Q: What is the target, and where does the binder sit?

A: It is TraF, a conjugative transfer signal peptidase from Nitrosomonas, possibly just one domain. An antibody Fv sits over a short helix and neighbouring loops. All structures and binding outcomes here are computed, not measured.

Q: Here are the sequences, numbered sequentially along each chain rather than by an antibody scheme.

Target: MGFYKIVDEPVGKGAYVSFCPPQDEVFDMAMARHYISTGNCPGGYGMLLKRVFAQAGDTVSIGGAGIKVNGELLPNSVQLKTDIDGSELPQYRLGEKMLGDSEYLLMSDVNPNSFDARYFGLIVSLQIQHVVEPVFTWGY

Starting binder: VH: EVQLVQSGAEVKKPGASVKVSCKASGYTFTDSYIHWVRQAPGQGLEWIGGIYPYNGKTIYRRKFQGRVTMTADTSTSTVYMELSSLRSEDTAVYYCARSQFWAVKYWGQGTLVTVSS VL: DVQVTQSPSSLSASVGDRVTITCRSSQSLLDYYGFNRLSWYLHKPGKAPQLLIYEASTRASGVPDRFSGSGSGTDFTLTISSLQPEDFATYYCMQNYDRQLTFGQGTKVEIK

Folding the sequences together gives this model.
């Protein structure tokens, strides 16, 4: 949790980005469940803030056991069957794939219950609005 | 345990309207689109439109725009599809189906609507 | 409007045969976050359609592994590796890009 500023940096692994969710029923559900806010993105969505865990040239797989990047399982990436309220979460599957030039794996680095690529898959560069940096955070 | 239970068969005259219901259970009603699909005798499956019960948003196939109305009643977990200005070509079995994420897996039992003079 | 076209419109086959059905879309069904928005259904008279495959290649739960889907973009294939007696039915591809659905015209698989 915190305040972030827009920076003039390229999108790359480790960067924080804001993106407009693609218009899809998964994000309609996310808005209905308050995983995302309303906002000015197409479809009435608010932007999501996530961190880049993989990009073009990285090999990614997504499944029930978790997400692998370049053969290594990401910590805390197991697909949950339900959210904390008991509502079903999408069980997205992606077989082993080398990411293309516009594809990104976006995850949270602080919340294991995040609505992230485990459930909505890859995000393309067209959806990314800004690279951001934390100004100050309070997770104390 | 997901179930979609539809209203019974209807016989209508040309020019009338029909309203078919679809009662959902076994999941959170507002979380999923409900689509309506029909099959006329000897024909393939044809999508009519869909509704998102959370906010009542509808998407209709262009062919049916102006003749179809879909509504949702969250208090009864029921979706309705009304088709007006009926003609013999509208004779079909009408299905409701739940779209969950990237899959449309759960279907109602179907409702036969017969349009005859 | 997105159109999908199946081939063939019908075929005759025997139990144990390998069956291949194709589906072609008028535009790419690969969405911006990497999903191919194509599903395959089995449909028998008097029953609701049964989902076999979604997202081009993901088998729905409870569907036997003799059913497989492949393809990306505009060209997709359903394969039944060894046809069983319960598999004689009409098969449909369906696109679900951007919350809209379009079915192919169907492929009837009949016993030879």

What does the site offer?

A: The target's helix, E25 to R33, and the preceding D24 present acidic side chains beside nonpolar V26, M29 and A32. Target loops add E88, L89, P90, Y92 and F120. Each variant is compared with the parent sequence, the best design so far.

Q: Is my colleague right that light-chain F35Y binds more poorly than the parent sequence?

A: No, predicted binding is comparable. Both rings rest against target Y92. The added hydroxyl hydrogen-bonds to the backbone of target R93 without evident benefit, so F35 stays.

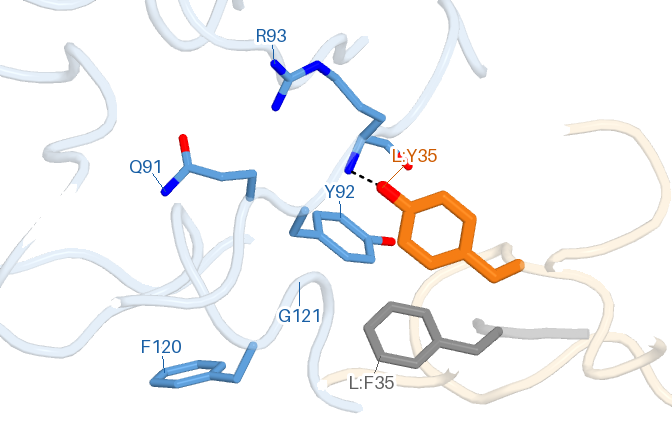
Light-chain F35Y near target Y92 and R93, with the old side chain gray, the new one orange and target residues blue. Dashes in these pictures mark polar contacts in a single prediction; the text goes by what most predictions agree on, which may be fewer bonds.

Q: Will heavy-chain Y52F let the binder engage the target more strongly?

A: Yes, far more strongly in the prediction. Tyrosine touches target D28 and hydrogen-bonds to the backbone of D28 and M29. Phenylalanine gives up those bonds and lies against both D28 and A32. A plain ring may settle better on the helix, with no hydroxyl to strip of water. The swap joins the parent sequence.

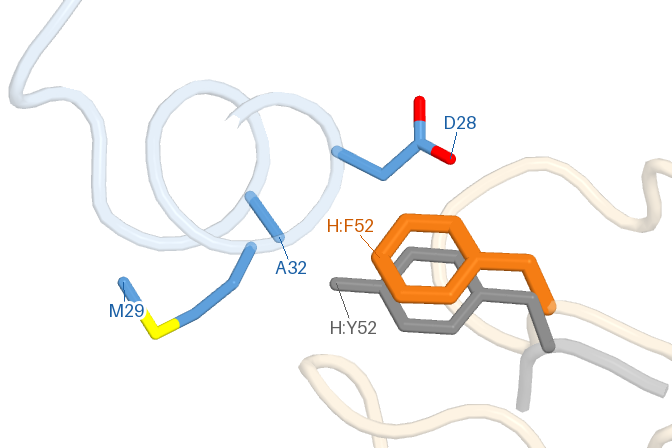
Heavy-chain Y52F beside target D28, M29 and A32.

Q: Does binding get worse or better with light-chain Y32K?

A: Most likely neither, as modelled. Tyrosine contacts target V124, whereas lysine only grazes target P22 and E103, and light-chain Y33 loses its packing against target D24. These contacts seem dispensable in this parent sequence, which is unchanged.

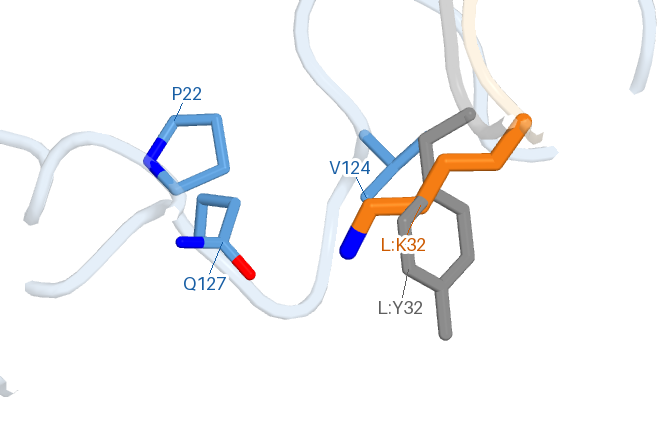
Light-chain Y32K with target P22, V124 and Q127.

Q: Is binding preserved in the heavy-chain Y33H variant?

A: Yes, it is predicted to be essentially preserved. Histidine keeps the contact with target E25 and the hydrogen bond to D28, though it no longer packs against D28, and heavy-chain F52 loses target A32. A smaller hydrogen-bonding ring apparently suffices, but the swap is not carried forward.

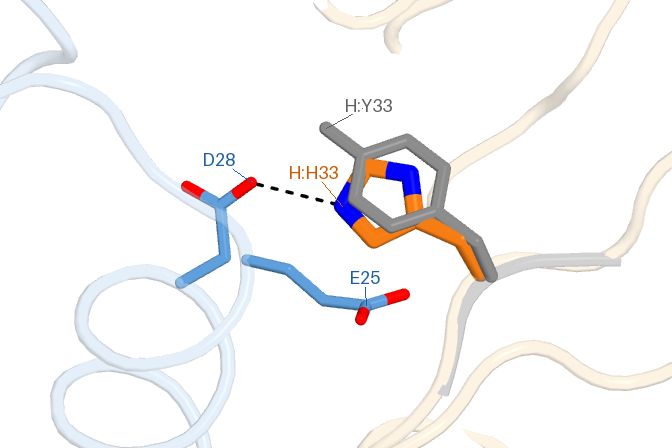
Heavy-chain Y33H beside target E25 and D28.

Q: Is heavy-chain D31T affinity-enhancing, affinity-reducing or affinity-neutral?

A: Affinity-reducing, by prediction. Aspartate lies against target M29 and R33 and forms a salt bridge with the latter. Threonine touches target A32 and R33 but has no charge to pair with the arginine, which probably explains the loss. D31 stays.

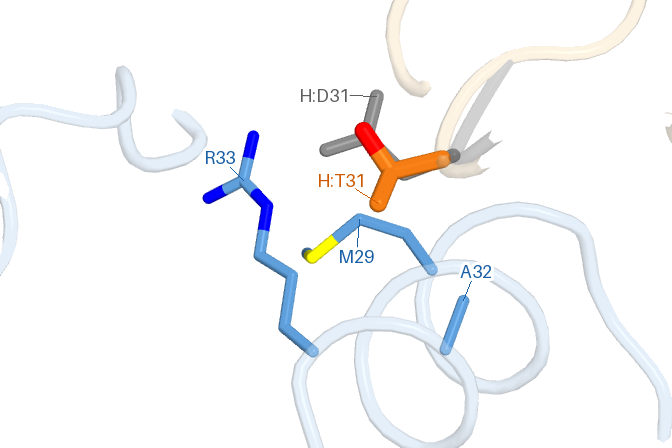
Heavy-chain D31T with target M29, A32 and R33.

Q: My colleague expects light-chain Y54D to bind differently from the parent sequence. Does it?

A: Yes, it is predicted to bind more poorly. Neither residue at this framework position makes steady contact with the target, so the contacts do not explain the result. The tyrosine is kept.

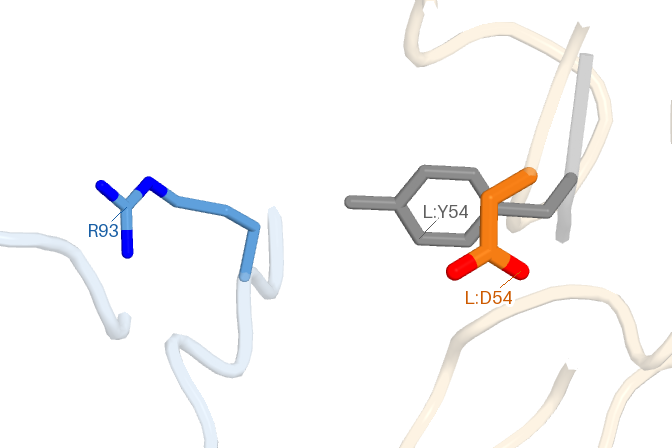
Light-chain Y54D with target R93.

Q: Will heavy-chain F52H give a stronger hold on the target?

A: No, the modelled hold is far weaker. Phenylalanine sits against target D28 and A32, while histidine merely brushes them and M29. The smaller, more polar ring seems unable to cover this face of the helix, and F52 remains.

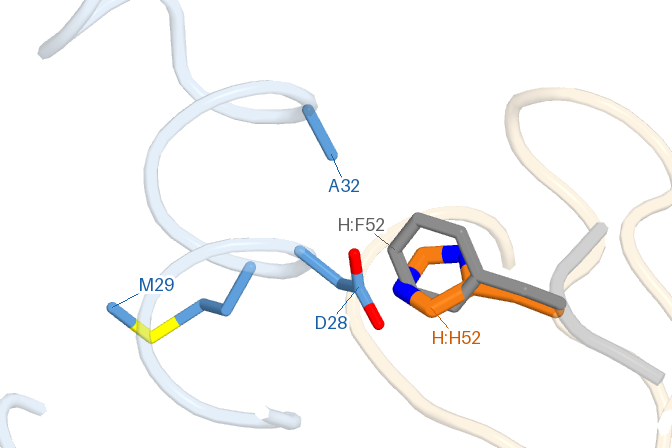
Heavy-chain F52H beside target D28, M29 and A32.

Q: Is binding worse or better with heavy-chain Y54L?

A: Worse, the prediction suggests. Leucine touches target A32 just as tyrosine does, but heavy-chain D31 loses its packing against target R33. A flat ring may help seat this part of the binder in a way a branched chain cannot. The parent sequence stands.

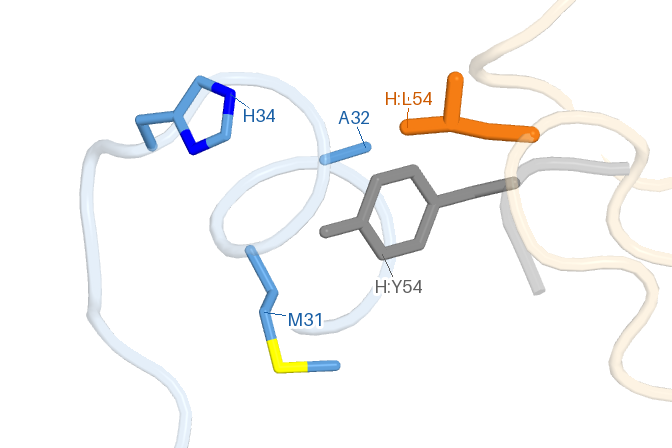
Heavy-chain Y54L near target M31, A32 and H34.

Q: Does the heavy-chain Q100I variant preserve binding?

A: No, computed binding is reduced. Glutamine hydrogen-bonds to target E88, while isoleucine scarcely reaches E88 or E25. Heavy-chain R98 gains a salt bridge with target E88 but also approaches the like-charged target R33. Heavy-chain F101 trades target E88 for V26, and light-chain Y33 loses target F120. The missing hydrogen bond is one plausible cause among these shifts, and Q100 stays.

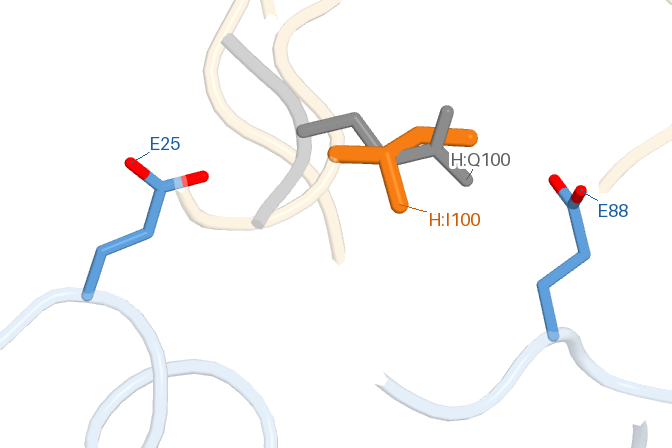
Heavy-chain Q100I with target E25 and E88.

Q: How would you categorise light-chain F35E: enhancing, reducing or neutral?

A: It is predicted to enhance affinity. Glutamate lies against target Y92, as phenylalanine does. Elsewhere, heavy-chain W102 gains contact with target E25, and light-chain R99 gains a hydrogen bond to target Q23. The position evidently needs no ring, and the benefit may come from a small resettling of the interface. The parent sequence takes this swap.

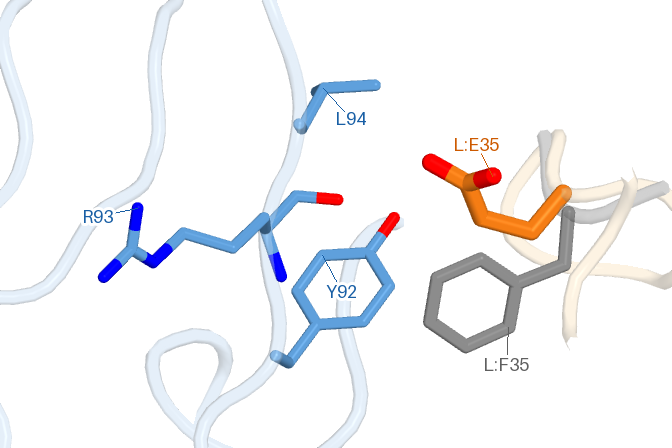
Light-chain F35E near target Y92, R93 and L94.

Q: Does heavy-chain Y54M alter binding, as my colleague thinks?

A: Yes, predicted binding is poorer. In this parent sequence, tyrosine contacts target A32 and H34, whereas methionine contacts M31 and A32. As with leucine, a nonpolar chain seems an inadequate substitute for the ring, so Y54 is retained.

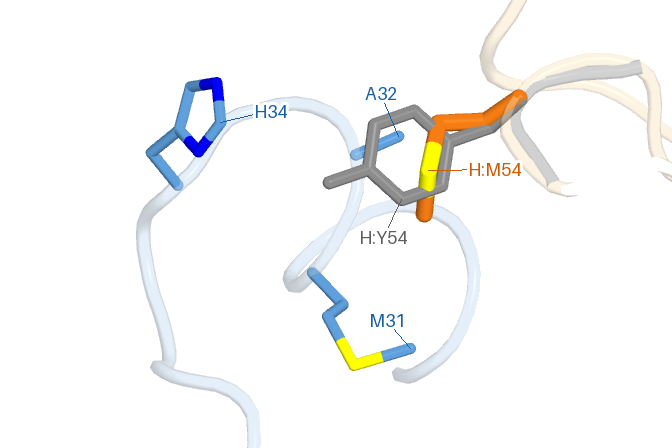
Heavy-chain Y54M near target M31, A32 and H34.

Q: Will light-chain R99Y make the binder engage more strongly?

A: Yes, more strongly, as modelled. Arginine runs along target Q23, D24 and E25, with a hydrogen bond to Q23 and a salt bridge to D28. Tyrosine rests on Q23, D24 and D28, hydrogen-bonding to D28 and the backbone of D24. Heavy-chain F101 and W102 lose their backbone hydrogen bonds to target E25, and W102 its packing there. A rigid ring with a bonding hydroxyl appears to outweigh those losses and the salt bridge. The swap is carried forward.

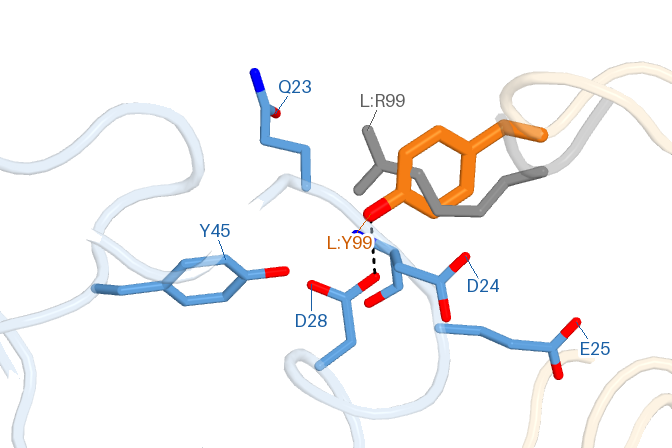
Light-chain R99Y among target Q23, D24, E25 and D28.

Q: Does heavy-chain F101Y make binding worse or better?

A: Most likely worse, going by the prediction. Both rings contact target M29, L89 and P90. Tyrosine replaces packing against target E88 with a hydrogen bond to its backbone, bonds to target R33, and links to target E25 through its own backbone. Those bonds may not repay the cost of burying a hydroxyl in a largely nonpolar patch. F101 stays.

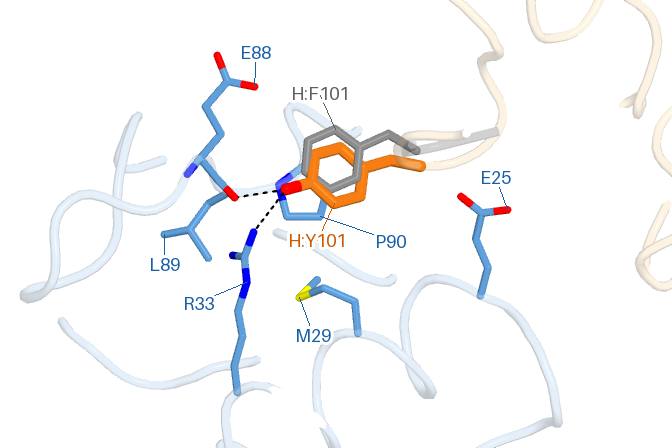
Heavy-chain F101Y among target M29, R33, E88, L89 and P90.

Q: Is binding preserved with light-chain Y33K?

A: Preserved and improved, in the prediction. Tyrosine contacts target D24 and F120, while lysine lies against target Y92. Heavy-chain W102 regains its packing and backbone hydrogen bond with target E25, and light-chain Y32 gains a hydrogen bond to the backbone of target F120. Lysine forms no salt bridge, so the gain may come from letting its neighbours fit better. It enters the parent sequence.

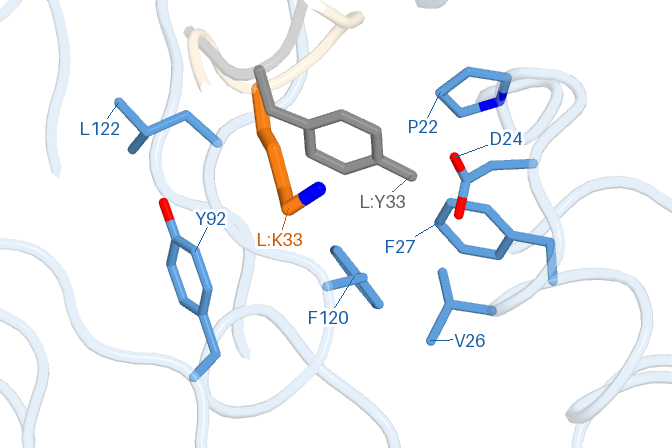
Light-chain Y33K with target D24, Y92 and F120.

Q: Is my colleague right that heavy-chain F52S changes binding?

A: Yes, binding is predicted to be far poorer. Serine has no ring to lay against target D28 and A32, which may be the reason. The variant cannot be placed reliably on the target, however, so its contacts are unknown. F52 is kept.

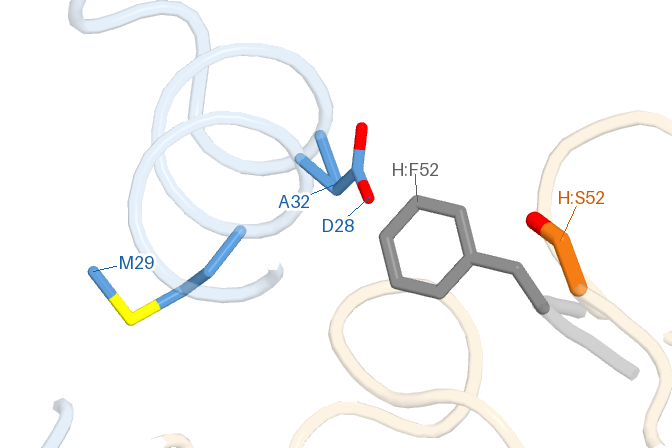
Heavy-chain F52S, laid onto the parent sequence's pose, beside target D28, M29 and A32.

Q: Will heavy-chain Y54F engage the target more strongly?

A: No, about as strongly, as computed. Tyrosine here touches target M31, A32 and H34, and phenylalanine only A32. Given the leucine and methionine variants, the ring seems to matter more than its hydroxyl. The parent sequence is unchanged.

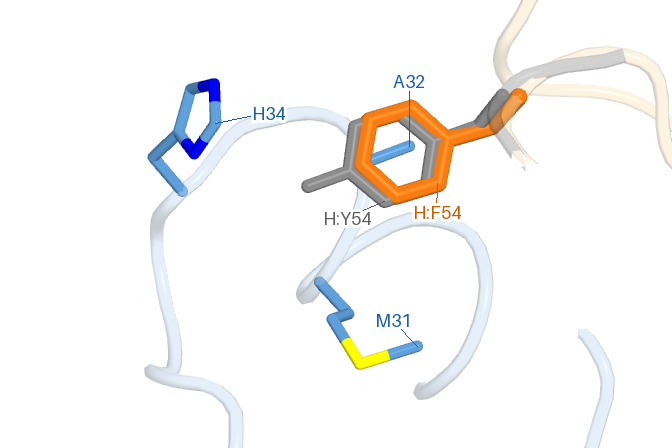
Heavy-chain Y54F near target M31, A32 and H34.

Q: Which design is best overall?

A: The one combining heavy-chain Y52F with light-chain Y33K/F35E/R99Y. It is predicted to bind far better than the start, and its interface is modelled with confidence.

Its sequence: VH: EVQLVQSGAEVKKPGASVKVSCKASGYTFTDSYIHWVRQAPGQGLEWIGGIFPYNGKTIYRRKFQGRVTMTADTSTSTVYMELSSLRSEDTAVYYCARSQFWAVKYWGQGTLVTVSS VL: DVQVTQSPSSLSASVGDRVTITCRSSQSLLDYKGENRLSWYLHKPGKAPQLLIYEASTRASGVPDRFSGSGSGTDFTLTISSLQPEDFATYYCMQNYDYQLTFGQGTKVEIK

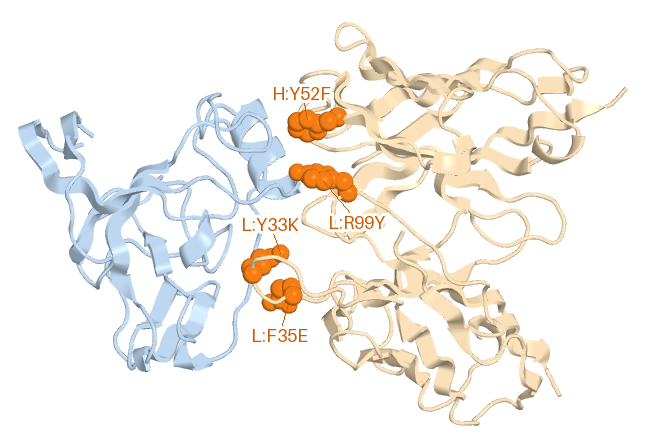
The whole final complex, with the target pale blue, the binder pale orange and side chains that differ from the start as orange spheres.

Q: What does this target want from a binder?

A: The predictions favor aromatic rings along the target's helix. Heavy-chain position 52 is the most sensitive of those varied, with phenylalanine against target D28 and A32 far ahead of tyrosine, histidine or serine. Heavy-chain 54 takes tyrosine or phenylalanine, and heavy-chain 101 prefers phenylalanine against target M29, L89 and P90. Heavy-chain W102, never varied, spans target V26, P90 and Y92.

Around those rings, they favor polar partners: heavy-chain D31 for target R33, glutamine at heavy-chain 100, and hydrogen-bonding rings at heavy-chain 33 and light-chain 99 for target D28. Beside target Y92, light-chain K33 and E35 fare better than the rings they replace.

They disfavor hydroxyls on the rings at heavy-chain 52 and 101, leucine or methionine at heavy-chain 54, losing the charge at heavy-chain 31, isoleucine at heavy-chain 100, and aspartate at light-chain 54. An extra hydrogen bond alone is no assurance of better predicted binding at this site.